Antibody substitutions against a PIN-family toxin from Rubrivirga

A glutamate on one of the target's helices sits where both tyrosine and arginine side chains of the antibody reach it, in a site rich in acidic residues and edged with arginines. The target is a putative toxin-antitoxin system toxin component of the PIN family from Rubrivirga, possibly one domain of it, and the binder is an antibody Fv. All structures here are models, and every verdict on binding comes from calculation rather than measurement.

Target sequence: MSSPRCVVDTNVLISAGLFRDRGPRRLVEWVIRYGTLLASEETVKEFRSRFVGRDKFDRYLPKESREEFVVEVIEDSEVVAVTTRLALCRDPDDDRFAELALDGAADVVVTGNTRDFPADIRGIPVVTPAAFVERYVGR

Starting antibody: VH: EVQLVESGGGLVQPGGSLRLSCAASGFTIYSYAIHWVRQAPGKGLEWVGLIYSLVDLIIYDPKFQDRATISADNSKNTAYLQMNSLRAEDTAVYYCARRFKYSFAYWGQGTLVTVSS VL: DIQMTQSPSSLSASVGDRVTITCRASRDLGYYDNWYQQKPGKAPKVLIYYTDYLAEGVPSRFSGSGSGTDYTLTISSLQPEDFATYYCLQGYIYPATFGQGTKVEIK

The two are predicted to dock like this:
């Protein structure tokens, strides 16, 4: 049984960084250990910009801790050179996750906002963190 | 195969400077952080800092920030540690390392810096 | 930054002994504790990452445990190749910090 290749959106990664004992964190840890976390230059830079570059998280974690988490997640990712351009999502900034999923040959896309995405991306399912954890991690 | 090879160590006088190299193969240093770790003879491990070109990030342990410069040449797939104003206590084996799955899974062989008059 | 206090600084043990090494962090690590083995003249080798995950190729006699500020490396039955120095490392916040090391010597 092959390890799943996973695209995880920025909000799920931020939730994993903020809350140690919740589903998003457990999902990211599982994917790093047993699967493959896919990233692109665009998704990496978005993640760092939003989680470290904004002051709104200062009251939750020091910047140095948020930076360490970002670096850890990115270092444990497979960075894919994305060339496909899509216009699938309600928020165009989320198209980069669909583009990554196609060019990275993802098995699944994980997002808390499945309504922003089509139900699948050319056969690649789009699921919530809770659905992912139930299917892969809870066993 | 991921490999890291340090070079540039040697004997240096107090107050001097030295530039260490970390040549990487099997991956691009643009996409992964390169960490520097040192170990004085008979002593423990001490993290010096990192460079991560993909996210334009360089971090130092504050103990070294005034005297160390970490850089990278992505065309040579090589990271550098420049140490200035060297003291006897900077005598150490200097390693470069890359993380995988939360930990430093890949290390070079180390290069010895001796600061002595 | 986070101070990592490792105990003991050295120990003597016989082959077959159960060995326990502890690290106490100055603050909660969120399970970002790692353990390394180092033999003289060699680079460190990762044994345990993220508290209790065994690194690839590491024998199952090695295990990790802990939470919060207190973390433990256990060797269930010490083997001749296990005489080395062991380090914990926190990867929770920059700067990354190692414990001072525990030298495990033959009795």

Numbering runs sequentially along each chain, and residues without a heavy-chain or light-chain label are the target's. That glutamate is E75, which heavy-chain R99 initially pairs with, along with E68 and E72. Each candidate is compared with the parent, the best design up to that point.

The first candidate carries light-chain Y92→W in CDR-L3, where the tyrosine rests on S65 and hydrogen-bonds to it through the backbone. Predicted affinity is essentially unchanged, and the parent stays. The tryptophan leaves S65 and only grazes R20, E68 and E72, so the S65 contact seems dispensable.

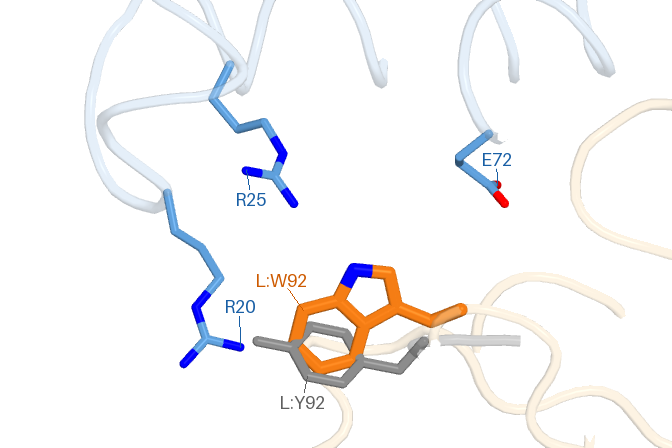
Light-chain Y92→W near R20, R25 and E72, with the old binder laid onto the new pose, the old side chain gray, the new one orange and target residues blue. In every panel, a dashed line is a polar contact in that particular model; a bond that most other predictions lack is treated as absent in the text.

Heavy-chain L54→F comes together with light-chain Y49→F. The CDR-H2 leucine lies against E41 and V44, while the framework tyrosine just brushes R33. The pair is strongly disfavored by the calculation and is dropped. The model settles on no reliable pose, leaving no contacts to explain the loss or assign it to either substitution.

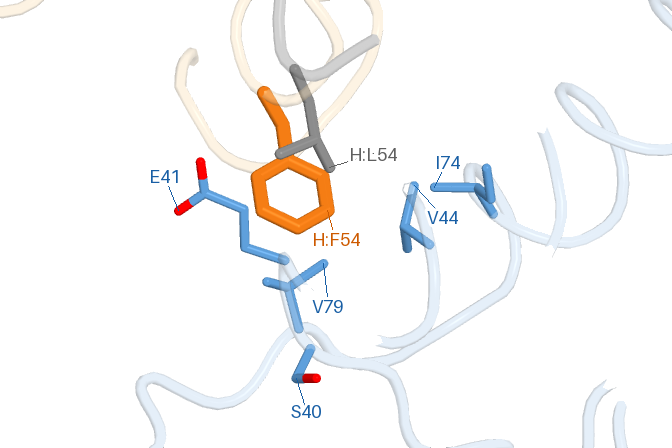
Heavy-chain L54→F with target S40, E41, V44, I74 and V79.

Heavy-chain V55→L lengthens a CDR-H2 residue that leans on R48 and makes a backbone hydrogen bond to it. The modelled interface improves, and this candidate becomes the parent. The leucine still lies along R48 and now reaches V44, probably covering nonpolar surface that valine is too short to cover.

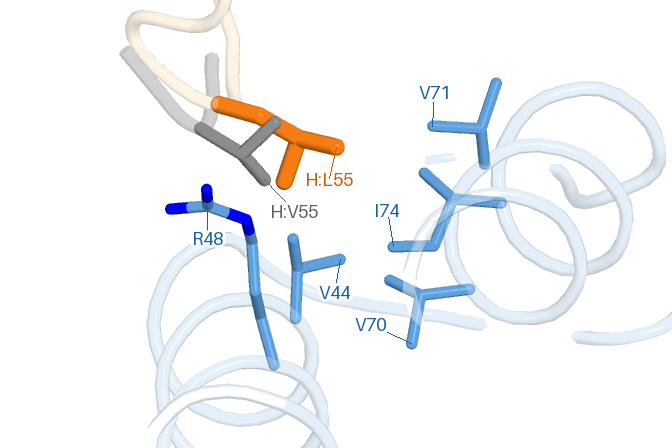
Heavy-chain V55→L among target V44, R48, V70, V71 and I74.

Heavy-chain L55→I alters that contact with V44 and R48, and is combined with light-chain Y94→F, where the CDR-L3 tyrosine lies across E67, E68 and V71 and hydrogen-bonds to E68. The calculation is indifferent, so neither is kept. The isoleucine trades V44 for I74, and the phenylalanine preserves the packing without the hydrogen bond. Unless the effects cancel, that hydroxyl contributes little.

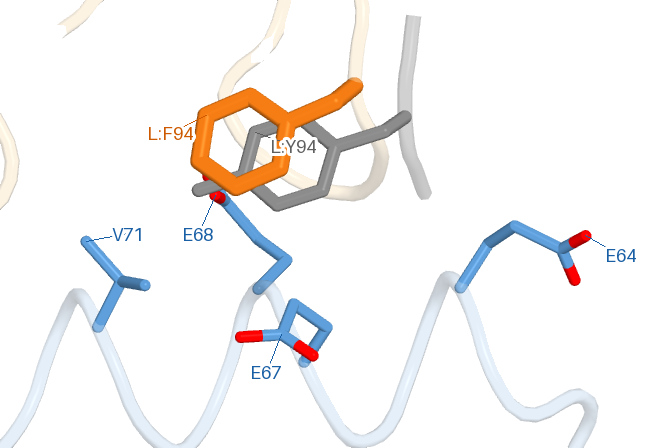
Light-chain Y94→F beside target E64, E67, E68 and V71.

The next candidate joins heavy-chain Y30→F, at a CDR-H1 tyrosine hydrogen-bonded to E41, with light-chain G30→P, at a CDR-L1 glycine on the fringe of R20 and R25. The result is a large predicted loss, and the parent stands. The phenylalanine touches E41 but cannot hydrogen-bond to it, and the proline makes no lasting contact. Either the missing hydroxyl or proline's restriction of the loop backbone could be responsible.

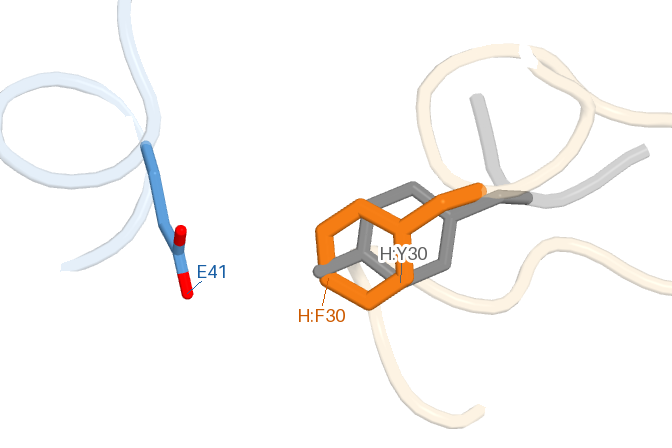
Heavy-chain Y30→F next to target E41.

Heavy-chain L57→I, at a CDR-H2 contact with E67, is paired with light-chain Y92→M, at the tyrosine on S65. Predicted binding holds level, and the parent is retained. The pose shifts, with the isoleucine meeting R48, E67 and V71 and the methionine scarcely reaching E72. The wider contact at one position may offset the thinner contact at the other, or both may simply be tolerant.

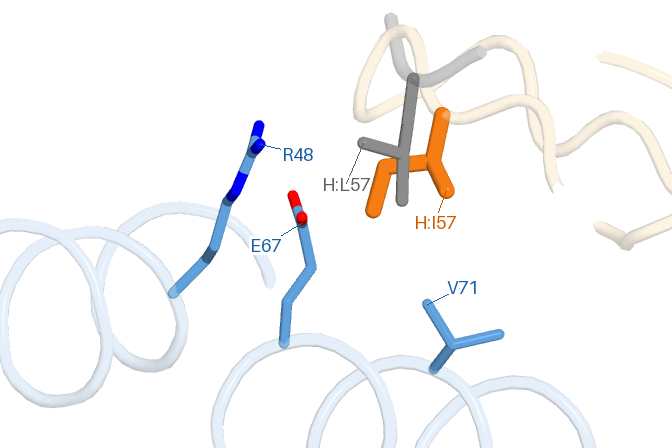
Heavy-chain L57→I with target R48, E67 and V71.

Heavy-chain L54→F now appears alone, again replacing the leucine against E41 and V44. The calculation finds no real difference, and it is not adopted. The ring keeps both contacts and adds I74, while heavy-chain Y30 loses its hydrogen bond to E41. Since the phenylalanine is tolerated, suspicion for the earlier loss moves toward light-chain Y49→F, although the parent has changed in between.

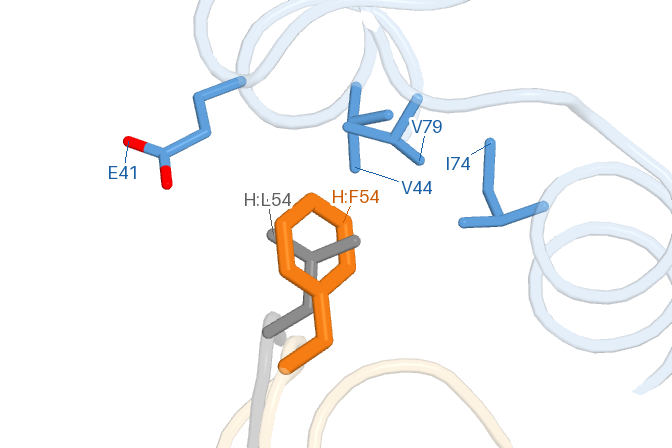
Heavy-chain L54→F with target E41, V44, I74 and V79.

Heavy-chain R99→T replaces the CDR-H3 arginine that forms salt bridges with E68, E72 and E75. It is accompanied by light-chain G91→H, at a CDR-L3 glycine that hardly meets E68. Predicted affinity decreases sharply, and both are discarded. The threonine touches E75 and hydrogen-bonds to D76, while the histidine finds no steady partner. Removing a positive charge from this acidic patch is a plausible cause, though replacing the glycine may also hurt.

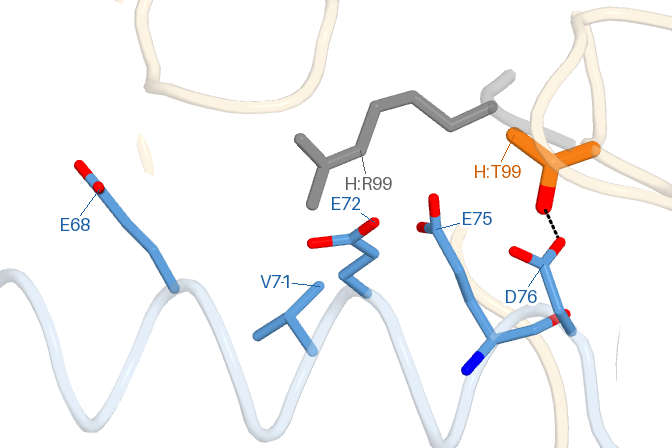
Heavy-chain R99→T facing target E68, V71, E72, E75 and D76.

In the following candidate, heavy-chain Y32→W enlarges a CDR-H1 ring resting on E75, and heavy-chain L57→E puts an acid in place of the leucine on E67. The modelled interface is about as good as before, so the parent remains. The tryptophan only skims E75 and S77. The glutamate touches V71 and forms a salt bridge with R48, but it also sits close to E67, so attraction and repulsion may roughly cancel.

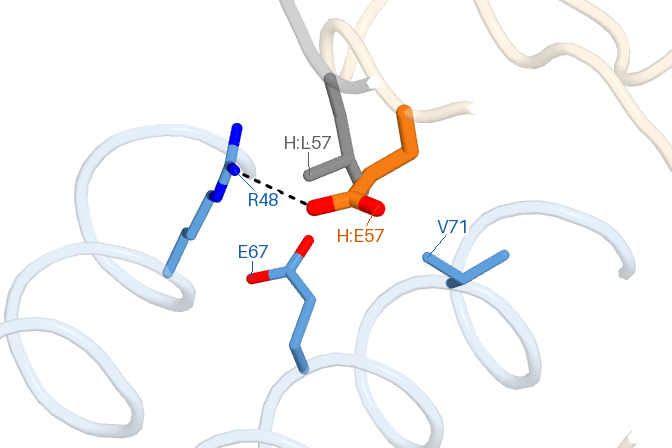
Heavy-chain L57→E with target R48, E67 and V71.

Heavy-chain S31→I changes a CDR-H1 serine that has no consistent contact with the target. It is disfavored by the calculation and set aside. The isoleucine does reach V79, while elsewhere contacts are both gained and lost, including a lost salt bridge from heavy-chain R99 to E68. That bridge also disappears in neutral candidates, so the contacts do not explain this result well.

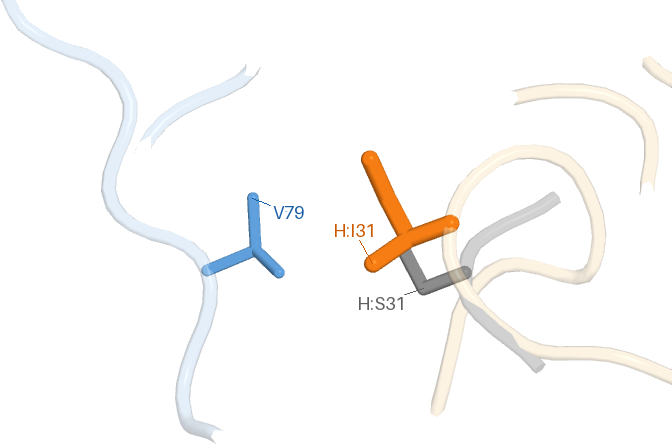
Heavy-chain S31→I beside target V79.

Heavy-chain L54→V shortens the leucine on E41 and V44, while heavy-chain R99→K keeps the charge that faces E68, E72 and E75. The modelled interface deteriorates badly, and the parent is kept. The valine no longer reaches V44, and the lysine forms a salt bridge only with E72, though it still touches E75. Lysine may be a poor stand-in for arginine's broad guanidinium group, but the lost packing could matter as well.

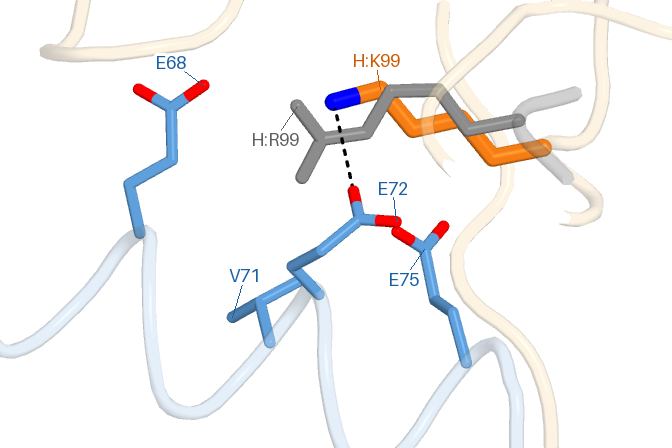
Heavy-chain R99→K facing target E68, V71, E72 and E75.

Light-chain G30→Q, at the glycine near R20 and R25, is tried with light-chain Y92→E, at the tyrosine on S65. There is a large predicted loss, and neither goes forward. The glutamine lies against R20 and the glutamate forms a salt bridge with it, but the pose shifts and heavy-chain R99 loses its bridges to E68 and E72. An added acid may suit this acidic surface poorly, or the loop may need its glycine, which both candidates replacing it are consistent with.

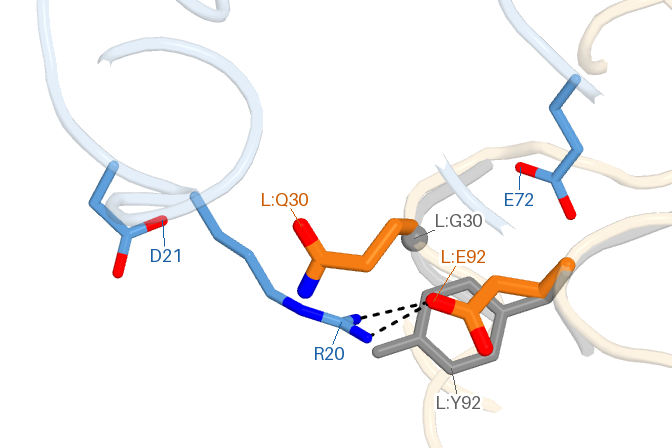
Light-chain Y92→E and G30→Q near target R20, D21 and E72, with the old binder laid onto the new pose.

Light-chain Y49→E, on its own, replaces the framework tyrosine that brushes R33. Predicted affinity decreases steeply, and the tyrosine stays. The glutamate makes no stable contact, even with R33, and heavy-chain Y102 loses its backbone hydrogen bond to E72. The tyrosine may support the neighbouring loops, and the earlier phenylalanine pair hints that its hydroxyl matters as well as its ring.

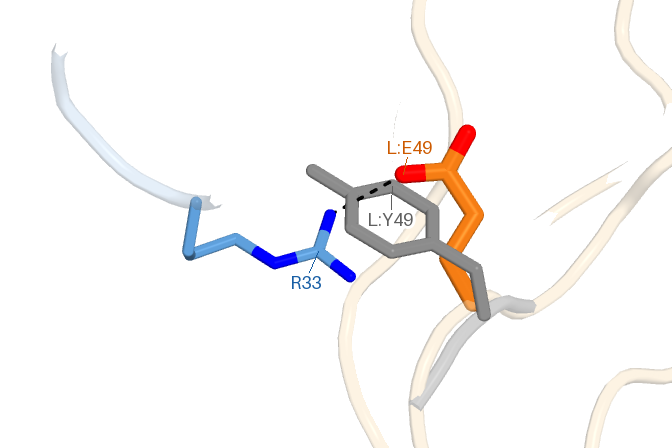
Light-chain Y49→E near target R33, with the old binder laid onto the new pose.

Light-chain Y53→S removes a CDR-L2 ring that lies against R33. This is favored by the calculation and becomes the parent. The serine hydrogen-bonds to R33, and heavy-chain S31 and Y32 settle onto V79. A small polar side chain probably lets the arginine approach more comfortably. Heavy-chain R99 gives up its bridges to E68 and E72 here, so those are apparently not essential.

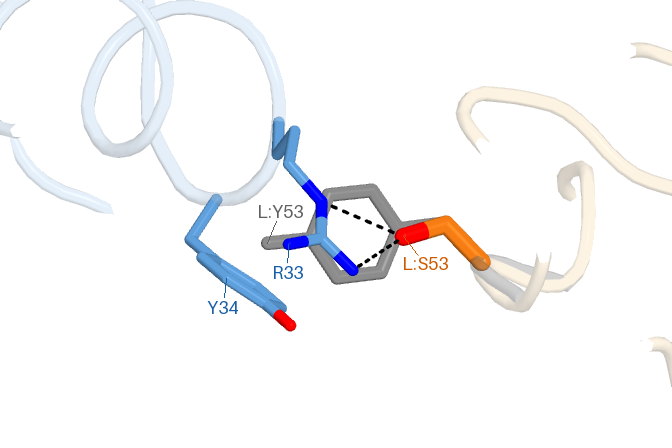
Light-chain Y53→S near target R33 and Y34, with the old binder laid onto the new pose.

Light-chain Y32→R is combined with light-chain Y94→R. In the current parent, the former tyrosine, in CDR-L1, hydrogen-bonds to R25 and E29, and the latter lies on E68, V71 and E72 and hydrogen-bonds to E75. The pair brings a predicted gain and is carried forward. Light-chain R32 forms salt bridges with E29 and E72 despite the nearby positive charge of R25, whereas light-chain R94 only grazes E68 and V71. Better charge complementarity is the likely reason, though neither substitution is tested alone.

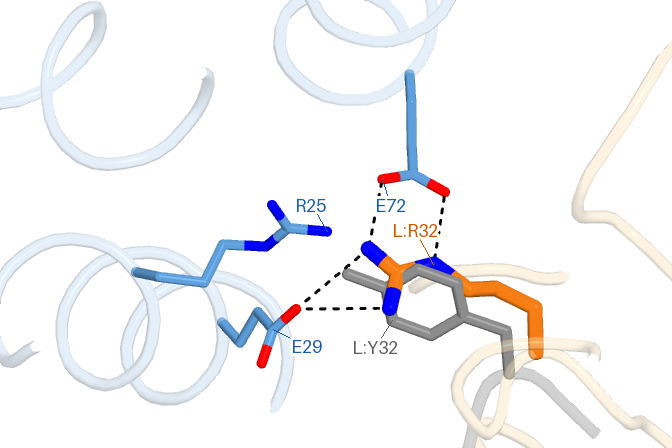
Light-chain Y32→R with target R25, E29 and E72.

Heavy-chain S31→W replaces the serine, which by now touches V79. Predicted affinity neither rises nor falls appreciably, and the serine stays. The tryptophan contacts both E41 and V79 to no evident benefit. Bulk is tolerated on this parent, so size alone is unlikely to explain the isoleucine result.

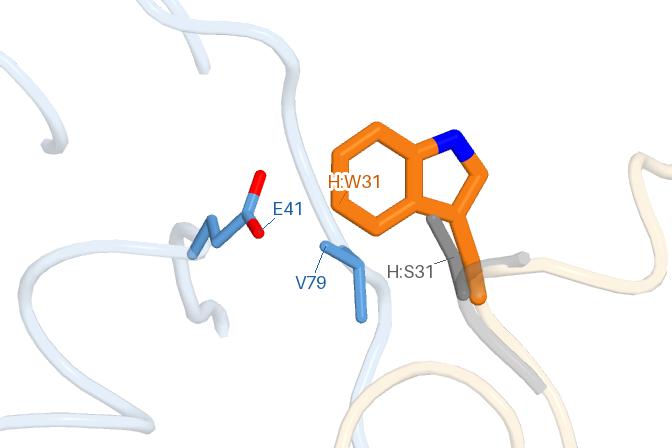
Heavy-chain S31→W with target E41 and V79.

The best design carries heavy-chain V55→L and light-chain Y32→R, Y53→S and Y94→R. Its predicted binding is far better than that of the starting antibody, and its interface is modelled with confidence.

Final antibody: VH: EVQLVESGGGLVQPGGSLRLSCAASGFTIYSYAIHWVRQAPGKGLEWVGLIYSLLDLIIYDPKFQDRATISADNSKNTAYLQMNSLRAEDTAVYYCARRFKYSFAYWGQGTLVTVSS VL: DIQMTQSPSSLSASVGDRVTITCRASRDLGYRDNWYQQKPGKAPKVLIYYTDSLAEGVPSRFSGSGSGTDYTLTISSLQPEDFATYYCLQGYIRPATFGQGTKVEIK

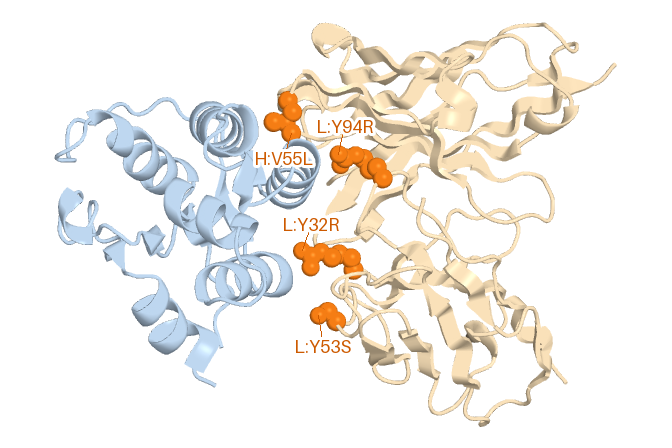
The whole final complex, with the target pale blue, the binder pale orange and side chains that differ from the start as orange spheres.

The predictions favor positive charge facing this target's glutamates, with heavy-chain R99 on E75 and light-chain R32 on E29 and E72. Around them, heavy-chain H35 and Y52 hydrogen-bond to E75, and heavy-chain K101 and Y102 hold the surface around I32, R33 and D76. The patch formed by V44, V71 and the stem of R48 suits nonpolar side chains with enough reach, such as heavy-chain L54 and L55. R33 is best met by a small polar residue at light-chain 53, with light-chain Y49 left intact. The calculation argues against an acid at light-chain 49 or isoleucine at heavy-chain 31. Less certainly, because the evidence comes from pairs, it argues against replacing heavy-chain R99 or Y30, or the light-chain glycines G30 and G91. Larger rings at heavy-chain 31 and 54 or light-chain 92 bring no predicted advantage.